Acidic and basic side chains lie close together on this site, beside a tryptophan, several aliphatic groups and a stretch of strand, so a binder has to accommodate opposite charges and nonpolar surface at once. The target is a DUF6883 domain-containing protein from Rhodospirillales, and the binder is a nanobody. Every structure and binding effect described here is computed, not measured.

Target sequence: MTLRLPNARQAIIEDNKIVLYLLSDTHPTGRAKASFFKRFGFGAEEWERLCQALLDHAGTGLIVTKAETKFGMKYIVEGELSCPDGRKPVLHAVWFVASGDNKPRLVTAYPVRRG

Starting nanobody: QVKLEESGGGSVQAGGSLRLSCAASGHIDRIYSKGWFRQVPGKEREGVARIEAKSGSTWYADSVRDRFTISQDNAKNTVYLQMNSLKLEDTAIYYCTLFLISRRGGRTAYLVWGQGTQVTVSS

Predicted starting complex, target first:
Amino acid sequence: MTLRLPNARQAIIEDNKIVLYLLSDTHPTGRAKASFFKRFGFGAEEWERLCQALLDHAGTGLIVTKAETKFGMKYIVEGELSCPDGRKPVLHAVWFVASGDNKPRLVTAYPVRRG
Amino acid sequence: QVKLEESGGGSVQAGGSLRLSCAASGHIDRIYSKGWFRQVPGKEREGVARIEAKSGSTWYADSVRDRFTISQDNAKNTVYLQMNSLKLEDTAIYYCTLFLISRRGGRTAYLVWGQGTQVTVSS
């Protein structure tokens, strides 16, 4: 059985990660992700709804990748994302736990592409 | 700093009802929504119901829709879960949650969790 994200109940999301990246139509590397989330019913004007969905995902998903870095641990969590339009796409969410801290912080998220 | 106090759990026969309450106290950041999760030991934690603080909009898991009702009293920072027509499968530890938005050091979104209250449904 794959382990759960450590301290998922204490995960936090900074608003700029959502507003300026994952739901931003203009971010150079984020706009494709924004297109995905918006297609499933998330909107930048209610950024809290995506936060809520991602925090729920962190608590229910399973670790598929765990990597140590110079500054902490990186985890990729896989699970279904409950979306406003009722669909539940499978999502990878990337979380980082800095050395000396125990709270996961959201790095990015993207759909799992499997045929 | 924030404290969540859950009450109203216990044992009931199938078909019965329980009402869970959760009151928040202490220094409370902005509450965006309030909700309930549940967990059966050895299984995944699952969301049960949520209510947006400002709009009053609700969401329910399919397994509890039409049997459970979430409500709130914003003046008391309290959320309730009315659980009717209880089934054996509703047996779980129920956790109150608040989805908070902090402005300390920039806006951050996070959850605060209660310690959980046991609900046991017997035949």

Residues are numbered sequentially along each chain, without an antibody scheme. Each step alters the reference, the best design so far, and is judged against it. Replacements are always in the binder.

The first step, R50Q, replaces a CDR2 arginine that lies against target Q52 and forms a salt bridge with target D56. The variant ranks far worse and cannot be placed reliably on the target. Glutamine is shorter and neutral, so losing the charge pair is the likely cause.

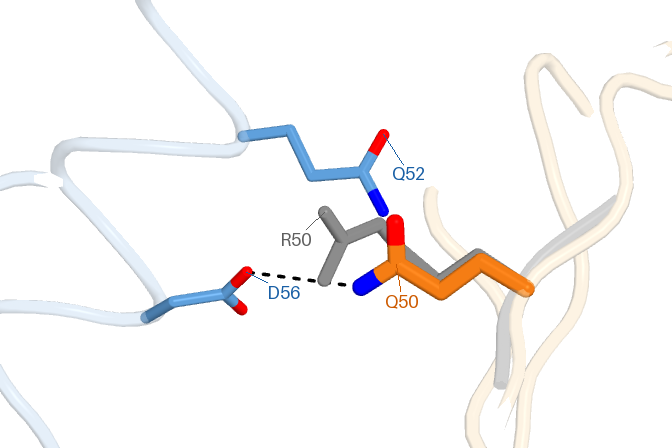
R50Q beside target Q52 and D56, with the old side chain in gray, the new one in orange and target residues in blue. The close-ups each come from a single predicted structure, whose polar contacts are dashed; only those that persist from model to model count as bonds in the text.

A109T changes a CDR3 alanine that touches target C51 and makes a backbone hydrogen bond with target I13. The predicted loss is large, and no dependable pose emerges. A branched, polar side chain may sit badly where the two backbones meet.

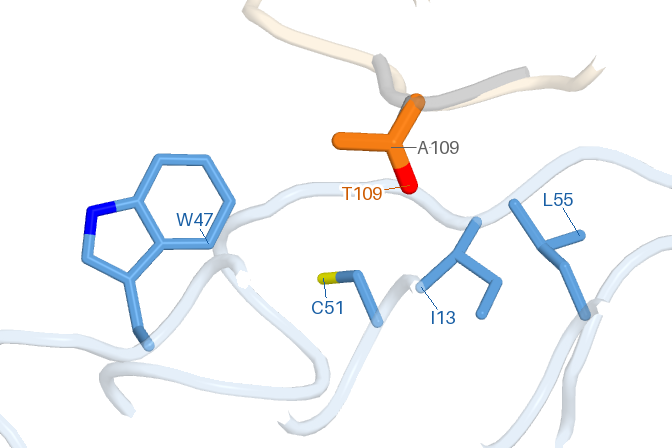
A109T among target I13, W47, C51 and L55.

In CDR1, Y32R exchanges a tyrosine resting on target E48. This scores below the reference. The arginine forms a salt bridge with E48 but also approaches target R49, and binder W113 loses its hydrogen bond to the backbone of target R9. Repulsion from R49 and the missing ring may outweigh the new pairing.

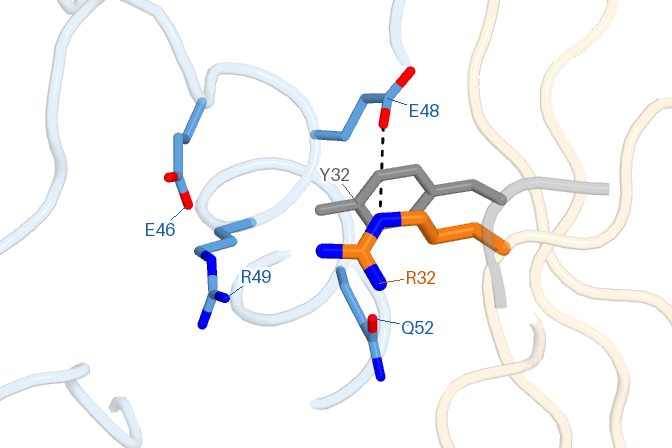
Y32R with target E46, E48, R49 and Q52.

E52W removes a CDR2 glutamate that forms a salt bridge with target R49. The replacement is predicted to be harmless, but brings no gain and is not kept. Tryptophan leans on target Q52, while the binder's W113 hydrogen bond again disappears. The new packing may roughly repay what is lost.

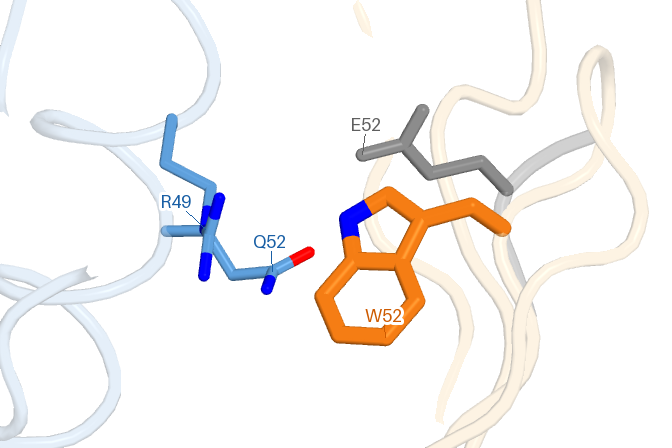
E52W near target R49 and Q52.

S33Y puts a ring in place of a CDR1 serine that hydrogen-bonds to target Q52. The modelled interface deteriorates sharply, leaving the binder's placement uncertain. Tyrosine is probably too bulky to reproduce this short polar contact.

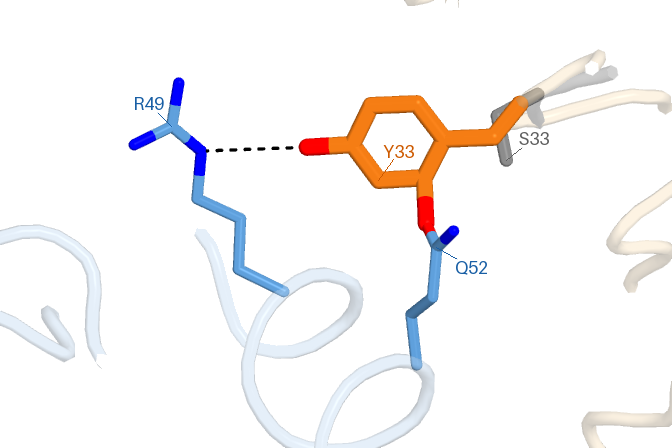
S33Y next to target R49 and Q52.

T108I+L111H alters CDR3, where T108 only grazes target I13 and E14, and L111 rests on target L55. The pair ranks better and becomes the reference. I108 now packs against target I12, H111 stays on L55, and binder Y32 gains contact with target R49. The meeting of isoleucines is a plausible source of the gain, but neither replacement is tested alone, so neither can take the credit.

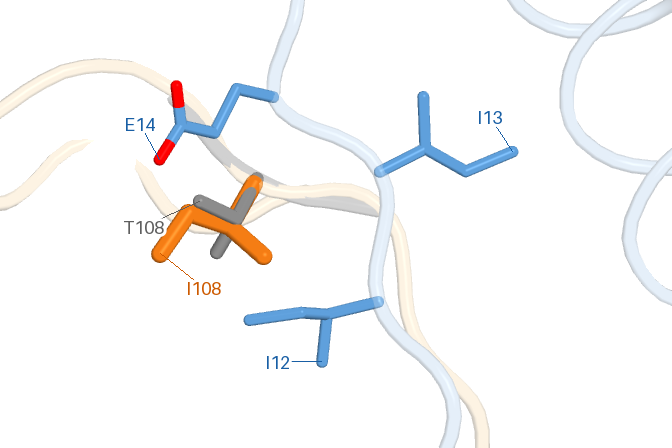
T108I beside target I12, I13 and E14.

R30A truncates the CDR1 arginine that forms a salt bridge with target E48. The result falls far below the reference, with no trustworthy pose. Alanine has neither the reach nor the charge, which suggests that this bridge helps anchor the loop.

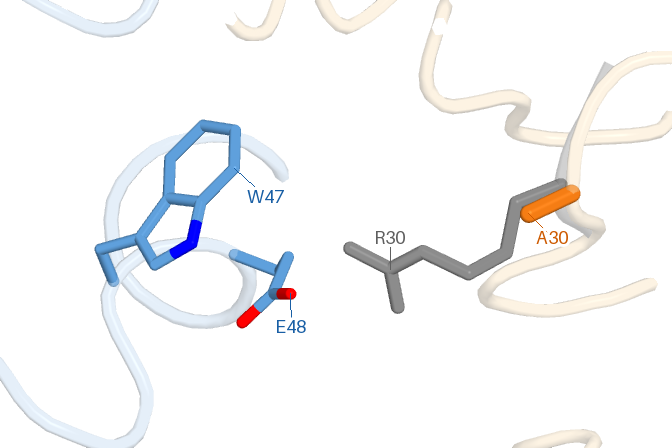
R30A laid onto the earlier design's pose, with target W47 and E48.

I108Y replaces the recently introduced isoleucine, which lies on target I12. It is predicted to be very harmful. Tyrosine still touches I12 and also reaches target E14, while binder Y32 loses target R49. These contacts do not explain so large a drop, though a compact aliphatic group may fit here better than a ring.

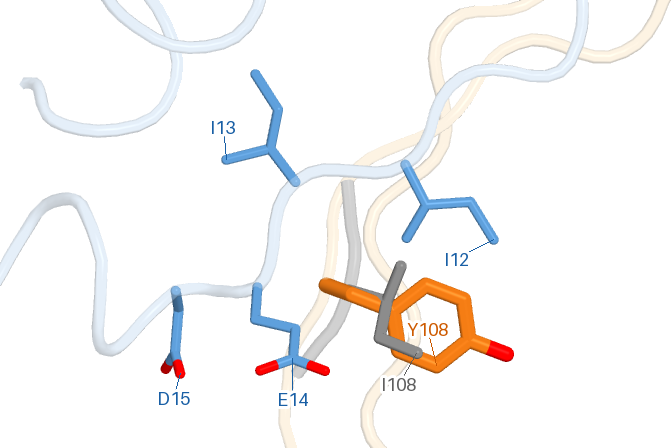
I108Y along target I12, I13, E14 and D15.

E52R reverses the charge of a glutamate that, in the current reference, makes only glancing contact with target R49. The modelled interface improves, and R52 is carried forward. It forms a salt bridge with target E46, and binder Y32 now packs against and hydrogen-bonds to E46 too, although binder Y110 leaves target I12. Recruiting this previously unused acid probably accounts for the gain.

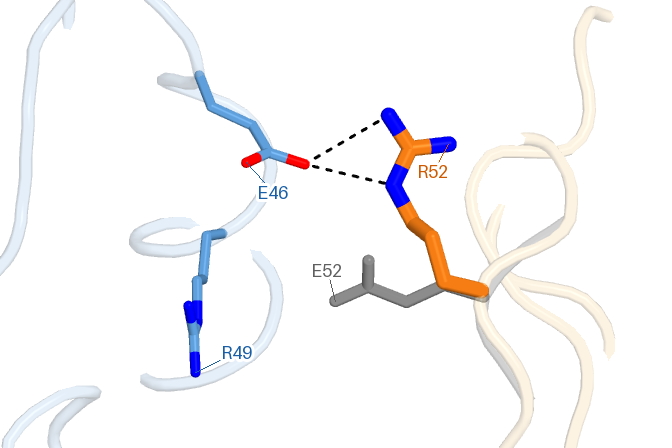
E52R with target E46 and R49.

Y32S+R107K changes two loops. Y32 lies across target E46, E48 and R49, while R107 holds target D15 through packing, a salt bridge and a backbone hydrogen bond. The combination ranks far worse. S32 keeps only a hydrogen bond with E48; K107 retains the backbone bond and touches D15 and target W47, but forms no salt bridge. Binder R52 now sits near the like charge of R49, and the W113 hydrogen bond is lost. Either replacement could be responsible.

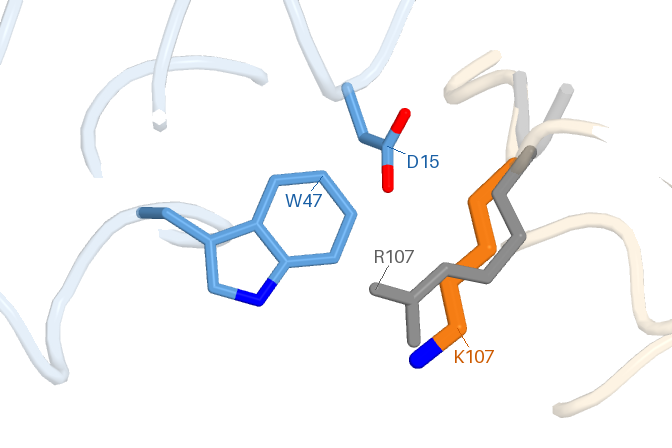
R107K beside target D15 and W47.

Y32V+A109E replaces the same tyrosine along with the alanine that meets target I13 and C51. A large predicted loss follows, and the complex has no reliable arrangement. Valine cannot make the tyrosine's hydrogen bond, and glutamate would put an acid near target D15 and E48, but these possible causes cannot be separated.

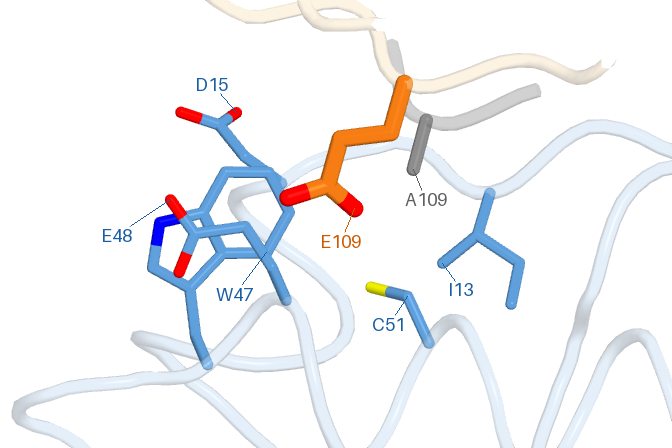
A109E laid onto the earlier design's pose, among target I13, D15, W47, E48 and C51.

Y32L+L100A again changes the tyrosine spanning target E46, E48 and R49, now with a CDR3 leucine that has no consistent target contact. The variant scores far below the reference and yields no convincing pose. Leucine may be a poor substitute for the phenol ring, or L100 may support the shape of CDR3, or both.

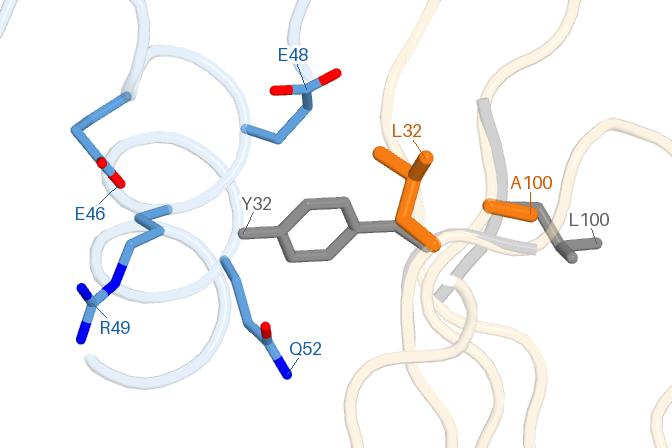
Y32L+L100A, shown with target E46, E48, R49 and Q52.

R52Y exchanges the arginine paired with target E46. The modelled interface deteriorates greatly. Tyrosine packs against and hydrogen-bonds to both target R49 and Q52, yet these contacts apparently cannot replace the salt bridge. This fits the earlier tryptophan, which only matched glutamate.

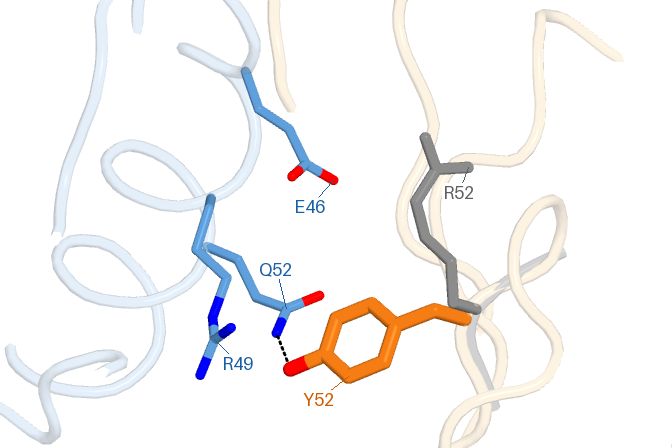
R52Y near target E46, R49 and Q52.

A109F enlarges the alanine that touches target C51 and bonds to the backbone of target I13. It ranks about level with the reference, so alanine stays. Phenylalanine keeps the backbone bond and spreads over target W47, E48, C51, Q52 and L55. Other contacts shift: binder H111 gains hydrogen bonds to the backbone of target A8 and R9 as W113 loses its own, binder R45 moves from R9 to target G59, and binder F99 leaves C51. There is evidently room for a ring, but gains and losses seem to cancel.

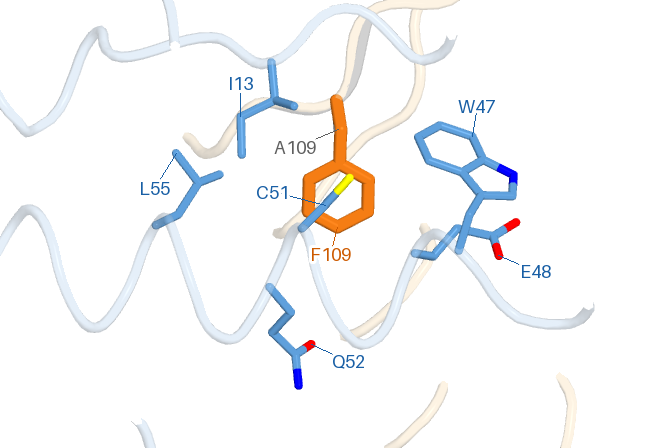
A109F among target I13, W47, E48, C51, Q52 and L55.

R50H revisits the arginine that rests on target Q52 and pairs with target D56. The replacement is predicted to be very harmful. Histidine merely brushes Q52 and makes no salt bridge. Together with the glutamine result, this suggests a need for both length and positive charge.

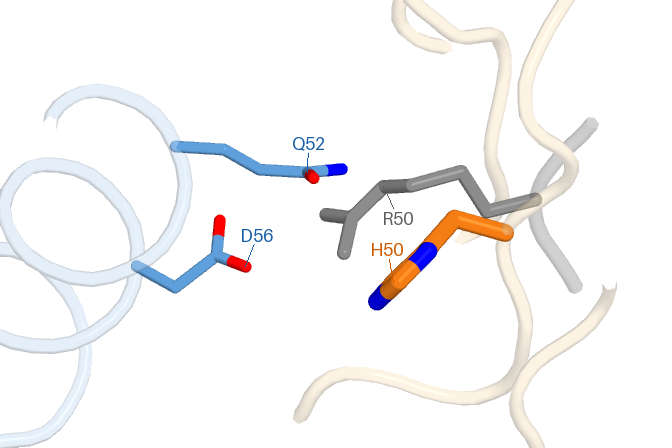
R50H beside target Q52 and D56.

A109Y places tyrosine at the alanine adjoining target I13 and C51. It ranks far worse. The backbone bond survives, and the new residue touches target I13, D15, E48 and C51 and hydrogen-bonds to D15 and W47. However, binder Y32 and R52 both lose hold of target E46. Since phenylalanine is tolerated, the hydroxyl is the likely problem: satisfying it may draw the binder away from E46.

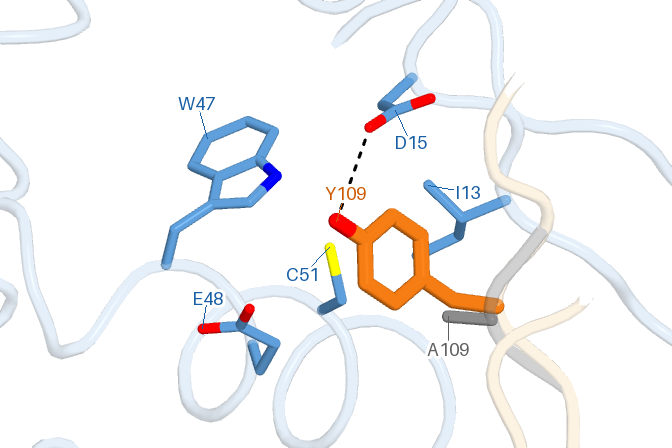
A109Y with target I13, D15, W47, E48 and C51.

K34M removes the charge from a CDR1 residue that makes no lasting contact with the target. The predicted effect is neutral, and lysine is retained. Methionine also stays clear of the target, which probably explains the indifference.

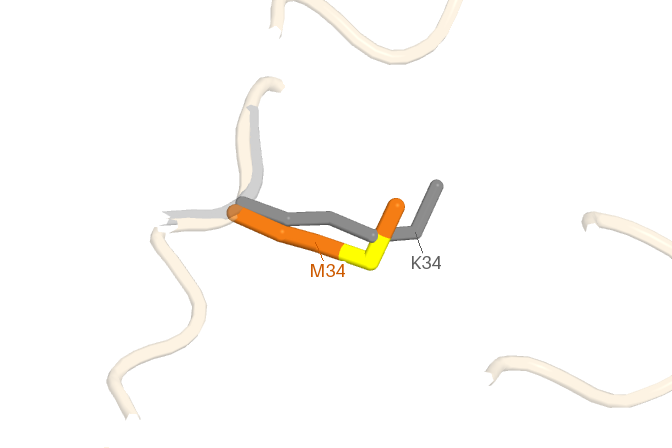
K34M, with no target residue close enough to be drawn.

F99L shrinks a CDR3 side chain that lies against target E48, C51, Q52 and L55. This is a predicted gain, and the variant becomes the reference. Leucine keeps only the contact with Q52, so the contacts do not explain the improvement. A smaller group might let its neighbors settle more comfortably.

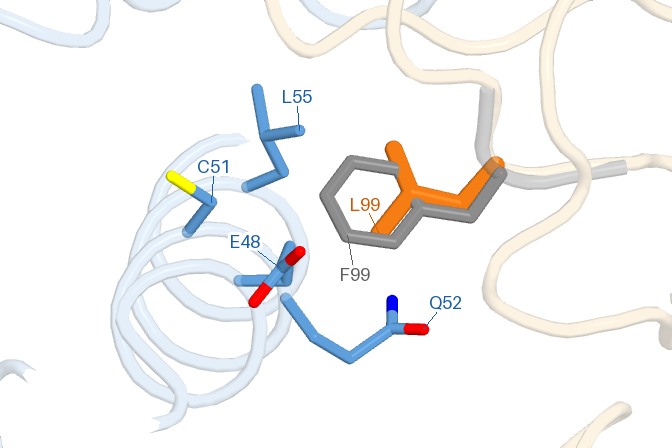
F99L against target E48, C51, Q52 and L55.

Y32A strips away the ring that covers target E46, E48 and R49, along with its hydrogen bond to E46. The variant scores far below the reference. Alanine touches only E48, and binder R52 now presses against the positively charged R49. This single replacement shows that the tyrosine matters in its own right, perhaps by helping to keep those arginines apart as well as through its own contacts.

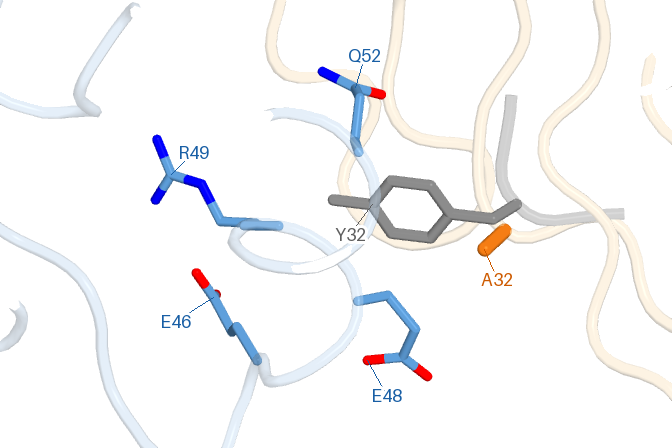
Y32A with target E46, E48, R49 and Q52.

The best design overall carries E52R+F99L+T108I+L111H. It ranks far better than the starting nanobody, and its interface is predicted with confidence.

Final nanobody: QVKLEESGGGSVQAGGSLRLSCAASGHIDRIYSKGWFRQVPGKEREGVARIRAKSGSTWYADSVRDRFTISQDNAKNTVYLQMNSLKLEDTAIYYCTLLLISRRGGRIAYHVWGQGTQVTVSS

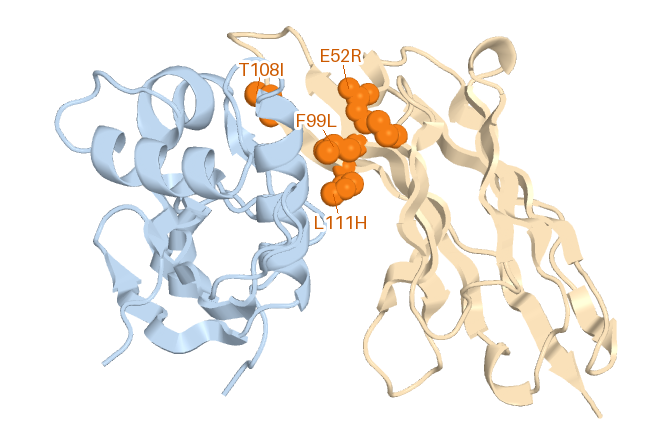
The whole final complex, with the target in pale blue, the binder in pale orange and side chains that differ from the start as orange spheres.

The predictions favor a binder that meets this target's acids with arginines: R30 for target E48, R50 for target D56 and R52 for target E46. Binder R107 pairs likewise with target D15, though its contribution is never isolated. In CDR1, they favor tyrosine at 32, spanning target E46, E48 and R49, and a small hydrogen-bonding serine at 33, facing target Q52.

In CDR3, the preferred design has leucine rather than phenylalanine at 99, and combines I108 on target I12 with H111 on target L55. Position 109 keeps its backbone bond to target I13 and suits a nonpolar side chain, either alanine or phenylalanine. Binder I101 on target W47 and E48, and the framework contacts with target R4 and R9, also belong to the interface but remain untested.

The predictions argue against removing the salt-bridging arginines, replacing Y32, putting tyrosine at 33 or 108, and adding polar groups at 109. They also suggest keeping positive charge away from target R49. A side chain that touches more of this target is not necessarily better, especially when its new contacts come at the expense of a well-placed salt bridge.